Ranked nanobody variants against a Sel1 repeat family protein

The target is a Sel1 repeat family protein from Pseudomonadota.

Target sequence: MAFTDVETAEAHAAADSNDPTGEDLCKLGLLYSTGQCGVVDYVEAHKWFNLAALMGSEPAKHYRRELSGEMDGEQIAAAQRAAREWLSTRH

Starting nanobody, numbered sequentially along the chain: QLQLVESGGGLVQAGGSMRLSCAASGTGFPALMGWHRQAPGKQRELVAKIVSVYTTYDDSVKGRFTISRDNTKNTVYLQMNSLKVEDTAVYYCAAEVLFRYGDEYWGQGTQVTVSS

Predicted complex (target, then binder):
């Protein structure tokens, strides 16, 4: 088991908890935008930064703005759909 | 694109209750909806917001105000109980959509006046 895989799994578990914080979600965005999870995925990162900002993370607003400058409209739309889907699964 | 229409404001005696409503229409999913208020001579401040099932309240209204939403109508409500004179303000509905960076939408505002 790679160290990066464990960190990614722990970050996802925090996001799936009963009380995820904007900070928890922002960490996921950073993992996917920097490739610390083993892959760079701007769509996944934008999804998590968007959700983190909605949940009160001020740094995530900055990261979302920076990342949006590197993405086209279809990529941003895909990230927004994924974020909406994640929200729809919350109880 | 997204239009927000508030209703429910008016005059109420201290200790009373009032319910505000805000309906969103148009394009875009209002992932965040909430209420801000601006009292005379003060800056606009967050009162309450809701994202999915997650709610946030200003400390000054906790236990007295309840935010809720009906996703089938894209409508958010603010139930205000135990009203105080210091709650007097123009209350603004706000929403943030996921489709565009920086897309915040605001209603026209509704006056809430709490008399002693």
């Amino acid at each position: 088991m790679a160290f990066t895989d464990v960190e990614t799994a722990e970050a996802h578990a925090a996001a799936d908890s009963n009380d995820p914080t904007g900070e928890d979600l922002c960490k996921l965005g950073l993992l996917y935008s920097t490739g610390q999870c083993g892959v760079v995925d701007y769509v996944e990162a934008h999804k998590w930064f968007n959700l983190a900002a909605l949940m009160g993370s001020e740094p995530a607003k900055h990261y979302r703005r920076e990342l949006s400058g590197e993405m086209d409209g279809e990529q941003i739309a895909a990230a927004q759909r994924a974020a909406r889907e994640w929200l729809s699964t919350r109880h | 694109q997204l239009q927000l229409v508030e209703s429910g404001g008016g005059l109420v005696q201290a200790g009373g209750s009032m319910r505000l409503s805000c309906a969103a229409s148009g394009t875009g999913f209002p992932a965040l909806m909430g209420w801000h208020r601006q009292a005379p001579g003060k800056q606009r401040e967050l009162v309450a917001k809701i994202v999915s099932v997650y709610t946030t309240y200003d400390d000054s209204v906790k236990g007295r105000f309840t935010i809720s939403r009906d996703n089938t109508k894209n409508t958010v409500y603010l139930q205000m109980n135990s009203l105080k004179v210091e709650d007097t303000a123009v209350y603004y509905c706000a929403a943030e959509v996921l489709f565009r960076y920086g897309d915040e939408y605001w209603g026209q505002g509704t006056q809430v006046t709490v008399s002693s």

All structures and outcomes described here are computational predictions, and none has been checked by experiment.

The first mutant combines the binder replacements Tyr54His in CDR2 and Glu96Asp in CDR3, and shows a large predicted loss against the starting design, the initial reference. In the reference, Tyr54 rests against target Pro20, Met55 and Arg90, while Glu96 meets target Leu54 and forms a salt bridge with target Arg64. The mutant cannot be placed reliably; its smaller side chains may fall short of these partners.

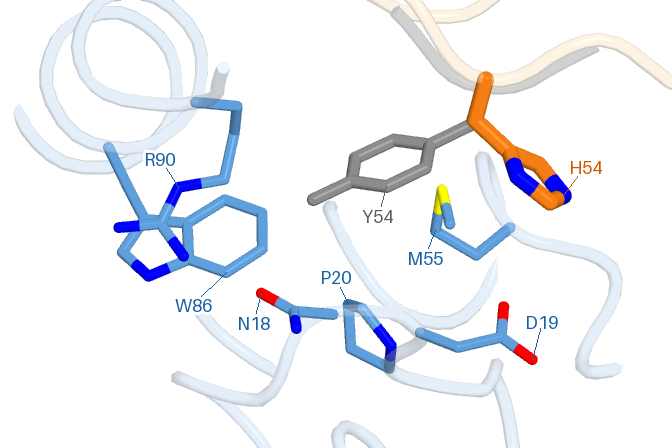
Tyr54His overlaid on the reference near target Pro20, Met55 and Arg90, with the old side chain gray, the new one orange and target residues blue. In every panel, a dashed line is a polar contact in that particular model; the discussion ignores those that don't recur across predictions.

Val51Ile, Tyr54Pro and Tyr101Asn together give a large predicted loss. Binder Val51 normally lies against target Leu54 and Met55, and binder Tyr101 against target Arg65. No dependable binding mode emerges, perhaps because two aromatic rings are removed and proline constrains the CDR2 backbone.

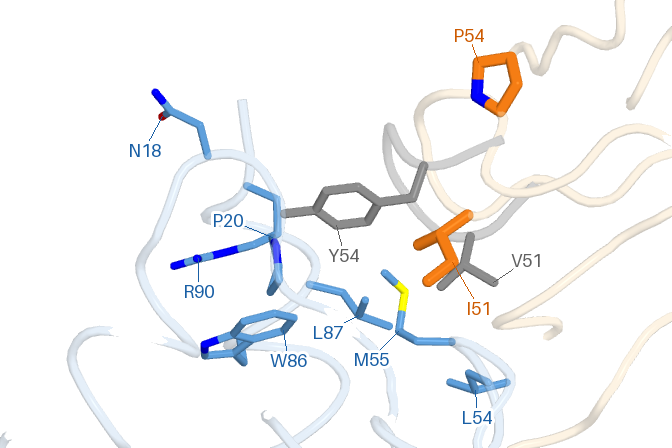
Val51Ile and Tyr54Pro overlaid on the reference near target Pro20, Leu54 and Met55.

Pairing Phe29Thr in CDR1 with Val51Ile produces a large predicted loss. The new contacts are uncertain, but threonine would cover less of target Arg84 than phenylalanine does, and the extra carbon of isoleucine could crowd target Leu54 and Met55.

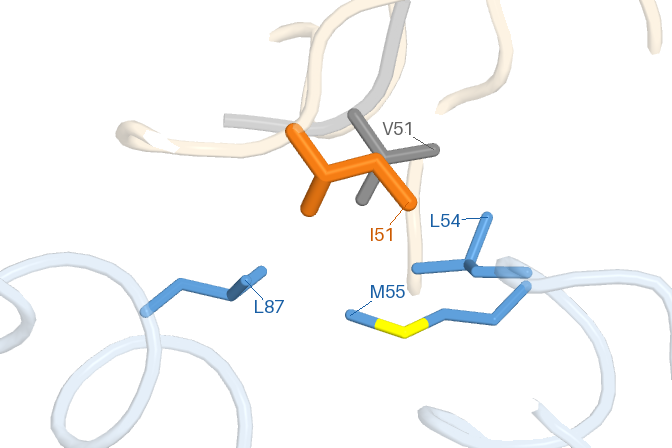
Val51Ile beside target Leu54, Met55 and Leu87.

For Phe29Trp, Val51Tyr and Tyr54Leu, the predicted loss is large. The replacements add bulk where the reference meets target Arg84 and Leu54, and remove the ring beside target Pro20. A poor steric fit is plausible, although the modelled complex is too uncertain to show it.

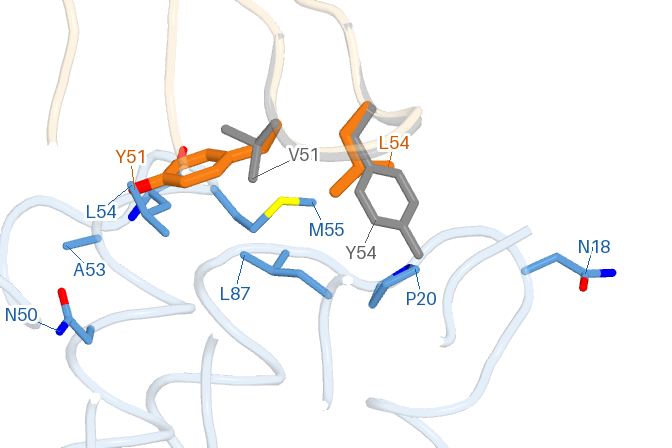
Val51Tyr and Tyr54Leu superimposed on the reference near target Pro20, Leu54 and Met55.

Lys49Asn in CDR2 with Phe99Leu in CDR3 leaves the prediction essentially unchanged. Binder Lys49 only grazes target Leu54 and Gly56, and asparagine finds no lasting partner. Binder Leu99 makes a backbone hydrogen bond to target Gln80, which phenylalanine merely brushes. Neither original side chain seems essential in this setting, and the reference is retained.

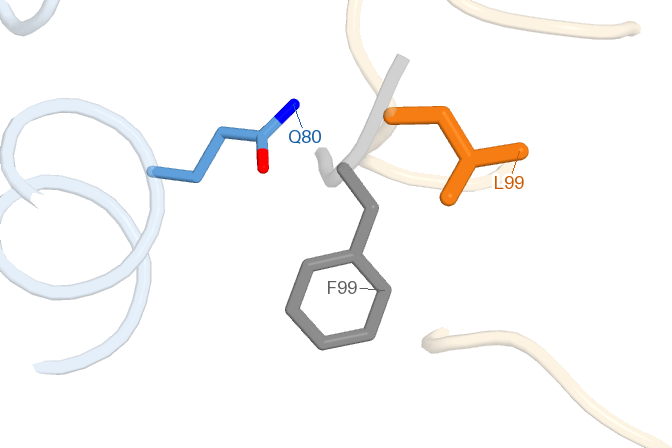
Phe99Leu beside target Gln80.

The mutant carrying Phe29Tyr, Val53Tyr and Arg100Leu shows a predicted loss. In the reference, Phe29 contacts target Arg84, Val53 sits against target Arg90 and His91, and Arg100 lightly touches target Gln80. Tyrosine may be too bulky for the valine site, but without a trustworthy placement the cause remains open.

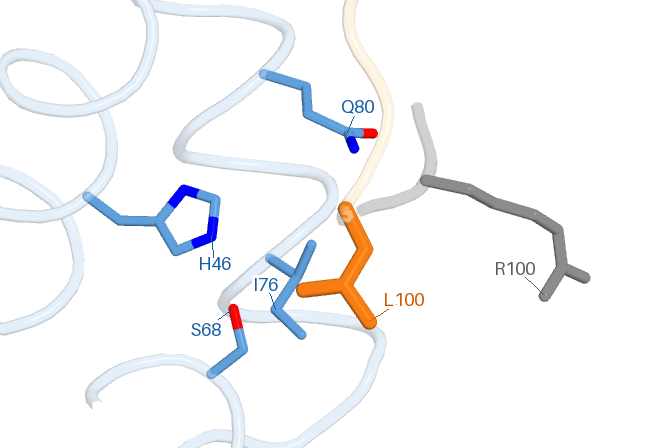
Arg100Leu near target His46, Ser68, Ile76 and Gln80.

Lys49Gly and Leu98Tyr lead to a large predicted loss. Binder Leu98, in CDR3, fits among the helical target residues Asn50, Leu54, Ala83 and Arg84, and its backbone hydrogen-bonds to target Gln80. The mutant's contacts are unresolved. A long, rigid tyrosine may not fit this site, and glycine could also loosen CDR2.

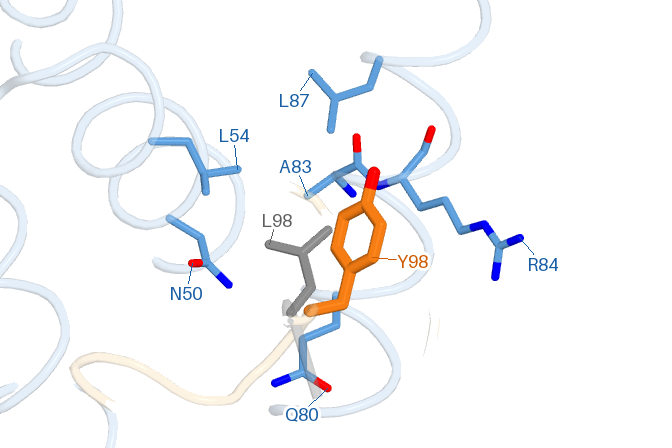
Leu98Tyr overlaid on the reference among target Asn50, Leu54, Ala83 and Arg84.

With Val51Leu and Val53Ile, there is a large predicted loss. Binder Val51 contacts target Leu54 and Met55, and binder Val53 the target's C-terminal Arg90 and His91. Each replacement stays hydrophobic and adds only one carbon, yet the nanobody no longer docks convincingly, suggesting tight shape requirements at one or both positions.

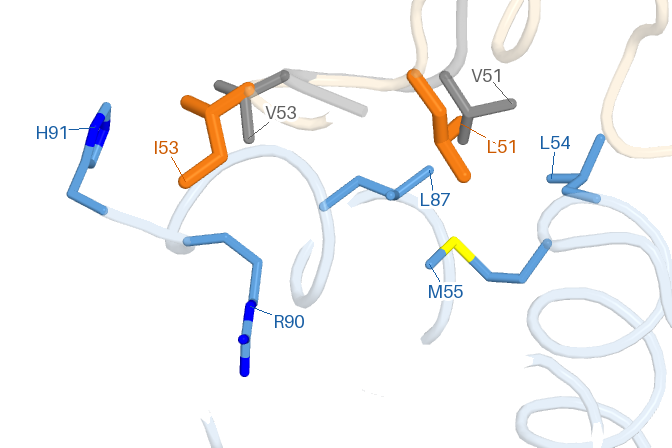
Val51Leu and Val53Ile near target Leu54, Met55, Arg90 and His91.

Combining Leu32Phe, Arg100Gln and Tyr101Phe results in a large predicted loss. The original residues touch target Leu54, Gln80 (lightly) and Arg65, respectively, and their successors cannot be located with confidence. Added bulk at CDR1 position 32 may be responsible, but its effect cannot be separated from removal of a charge and a hydroxyl in CDR3.

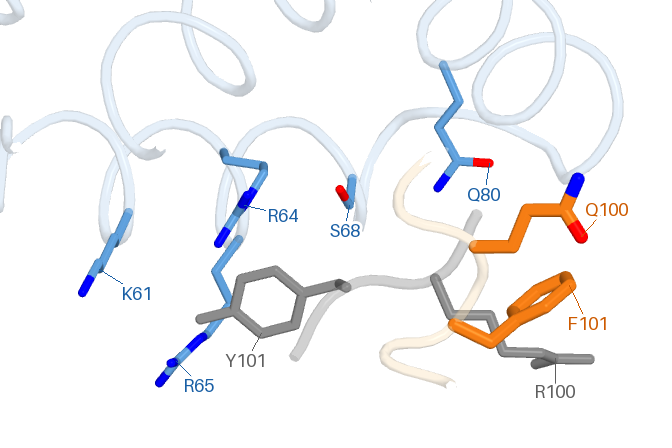
Arg100Gln and Tyr101Phe near target Arg64, Arg65, Ser68 and Gln80.

The CDR2 replacements Ser52Arg and Tyr54Asn give a large predicted loss. Binder Ser52 ordinarily nestles against target Leu87 and hydrogen-bonds to its backbone. The mutant's orientation is uncertain, but arginine is probably too long to reproduce that close approach, and asparagine offers target Pro20 and Met55 little nonpolar surface.

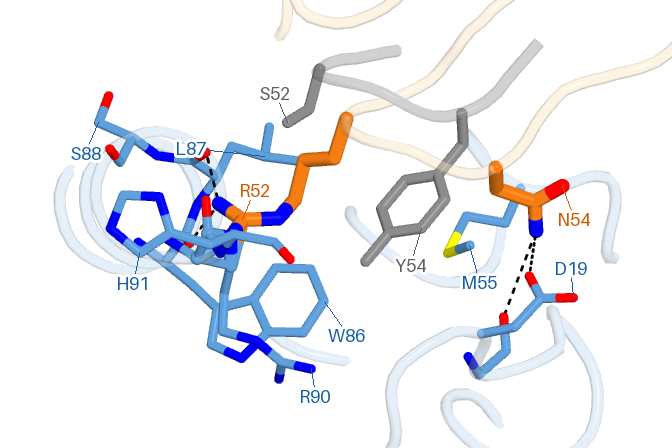
Ser52Arg and Tyr54Asn near target Pro20, Met55, Leu87 and Arg90.

Leu32Ala, Tyr54Phe and Phe99Val together give a predicted gain, and this mutant becomes the reference. Binder Ala32 keeps only a glancing contact with target Leu54, whose backbone now forms a hydrogen bond with binder Lys49. Binder Phe54 retains the partners of tyrosine and adds target Trp86, while binder Val99 skims target Asn50 and Gln80. The smaller side chains may let the nanobody settle closer, although no single replacement can be credited.

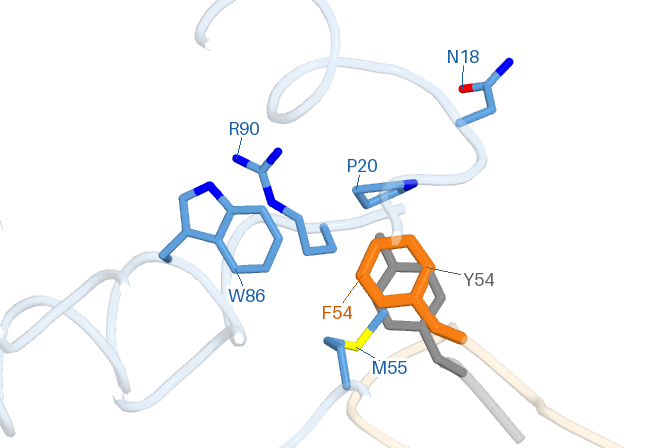
Tyr54Phe among target Pro20, Met55, Trp86 and Arg90.

Phe54Tyr with Arg100Lys yields a predicted gain, and both are carried forward. The restored tyrosine touches the same target residues as phenylalanine, Trp86 included, so that contact does not require phenylalanine. Like Arg100 in the preceding reference, binder Lys100 lies along target Ser68 and Ile76 and hydrogen-bonds to Ser68 through its own backbone, but it lacks arginine's bond to the Ser68 backbone. These contacts do not account for the gain.

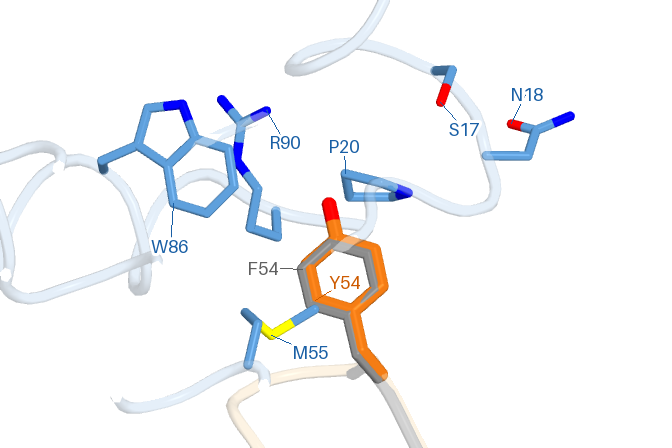
Phe54Tyr among target Pro20, Met55, Trp86 and Arg90.

For Phe29Asp and Val99Ser, the outcome is a predicted gain, making this mutant the reference. Where phenylalanine simply leans on target Arg84, binder Asp29 keeps the contact and adds a salt bridge and a backbone hydrogen bond. Binder Ser99, like valine, stays marginal near target Asn50 and Gln80, and binder Tyr101 loses a contact with target Ser68. Charge pairing is a likely explanation, though the two replacements are not tested separately.

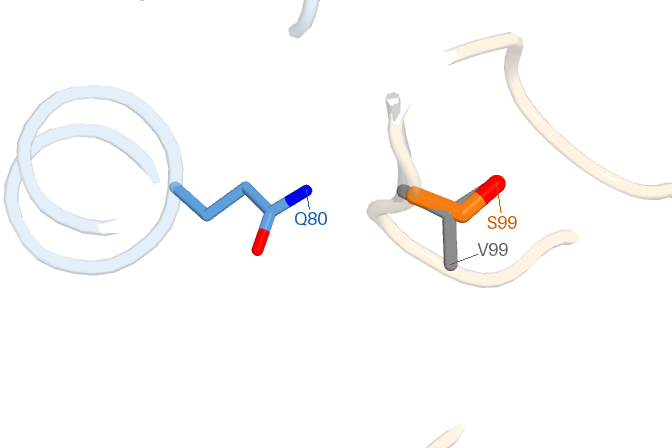
Val99Ser beside target Gln80.

The mutant with Ser52Gly and Tyr54Arg shows a large predicted loss. Glycine gives up serine's hydrogen bond and packing with target Leu87. Binder Arg54 keeps target Pro20 and Met55 and forms a salt bridge with target Asp19, but leaves target Trp86 and Arg90. Binder Val53 and Leu98 also separate from target Arg90 and Ala83, respectively. The new charge pair apparently cannot offset this wider loosening.

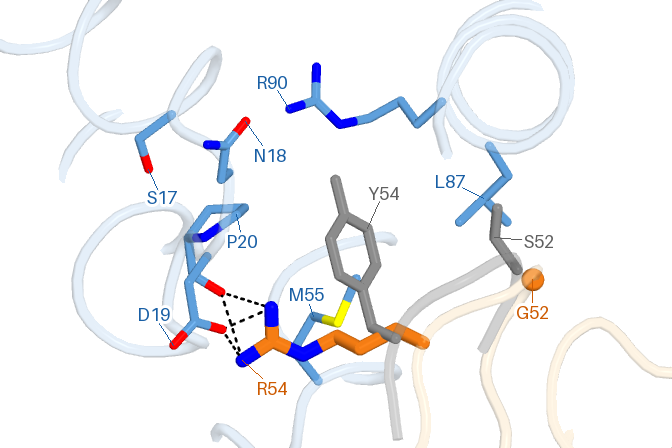
Tyr54Arg and Ser52Gly near target Asp19, Pro20, Met55, Leu87 and Arg90.

Ala31Phe in CDR1 and Val53Leu in CDR2 bring a large predicted loss. In the reference, the methyl group of Ala31 meets target Leu54, and Val53 meets target Arg90 and His91. No reliable complex is obtained, possibly because the larger side chains hold the surfaces apart.

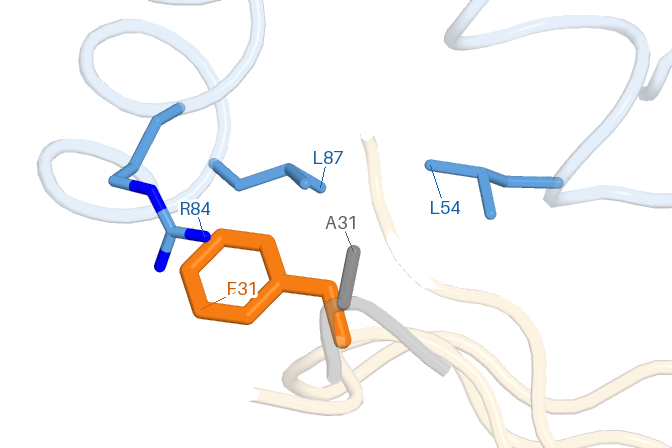
Ala31Phe near target Leu54, Arg84 and Leu87.

Tyr54Asn combined with Leu98Ile produces a predicted loss. Binder Asn54 hydrogen-bonds to target Asp19 and the backbone of target Asn18, but of the ring's partners it keeps only Met55. Binder Ile98 trades contact with target Asn50 for Gln80, and the salt bridge from binder Asp29 to target Arg84 disappears. Exposed hydrogen bonds may be a poor exchange for aromatic packing, although the altered branching of isoleucine could contribute.

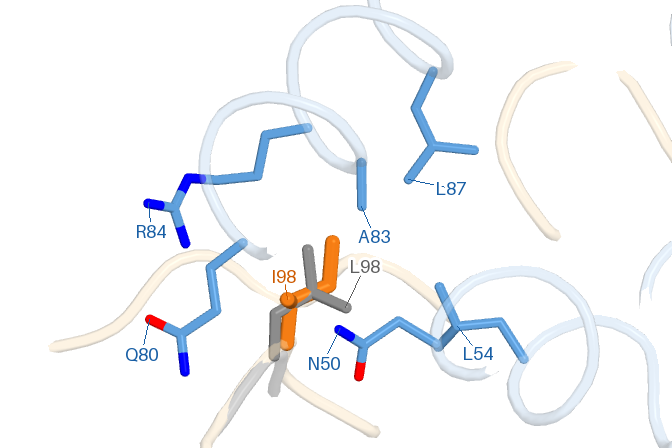
Leu98Ile among target Asn50, Leu54, Gln80, Ala83 and Arg84.

With Asp29Met, Lys49Pro and Tyr54Arg, the predicted loss is large. The mutant's geometry is unresolved, but methionine cannot form the salt bridge to target Arg84, and proline cannot donate lysine's hydrogen bond to the backbone of target Leu54. Arginine also puts a positive charge in place of the ring beside target Arg90.

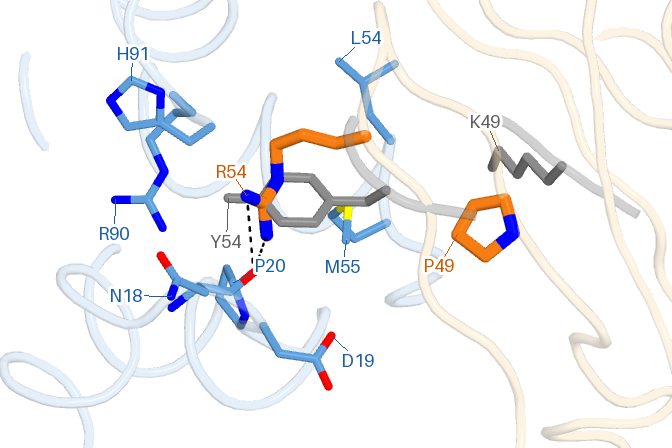
Tyr54Arg and Lys49Pro superimposed on the reference near target Pro20, Leu54, Met55 and Arg90.

The best design overall is the reference established by Phe29Asp and Val99Ser. It differs from the start by Phe29Asp, Leu32Ala, Phe99Ser and Arg100Lys, which together give a large predicted gain, and its interface is modelled with moderate confidence.

Best nanobody sequence: QLQLVESGGGLVQAGGSMRLSCAASGTGDPAAMGWHRQAPGKQRELVAKIVSVYTTYDDSVKGRFTISRDNTKNTVYLQMNSLKVEDTAVYYCAAEVLSKYGDEYWGQGTQVTVSS

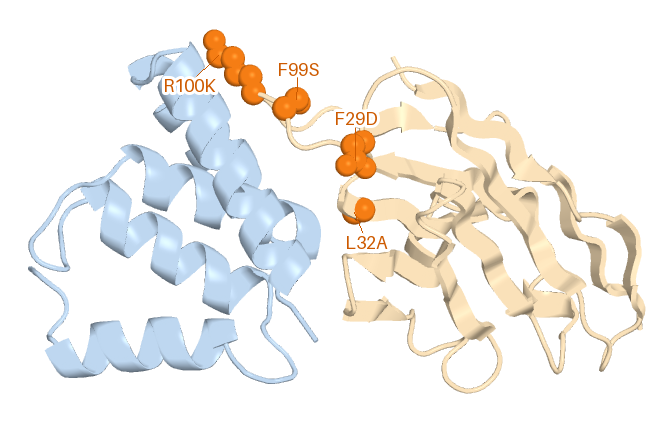
The whole final complex, with the target pale blue, the binder pale orange and side chains that differ from the start shown as orange spheres.

The predictions favor a binder that surrounds target Leu54 and Met55 with compact nonpolar side chains: alanine at 31, valine at 51 and leucine at 98, the last also reaching target Asn50, Ala83 and Arg84. In CDR2 they favor a small hydrogen-bonding residue at 52 for the backbone of target Leu87, valine at 53 against the target's C-terminus, and tyrosine or phenylalanine at 54 among target Pro20, Met55, Trp86 and Arg90.

Around this core, the favored design matches basic target residues with acids, pairing binder Asp29 with target Arg84 and the unvaried binder Glu104 with target Lys61. Binder Lys49 bonds to the backbone of target Leu54, which binder Glu96 also touches. Binder Lys100 lies along target Ser68 and Ile76, and binder Tyr101 engages target Arg64 and Arg65. Small residues suffice at binder positions 32 and 99.

The predictions disfavor added bulk at binder positions 31, 32, 51 and 53, replacement of Ser52 or Leu98, and residues other than tyrosine or phenylalanine among those tried at 54. Because every mutant carries several replacements, each of these preferences is inferred from combinations.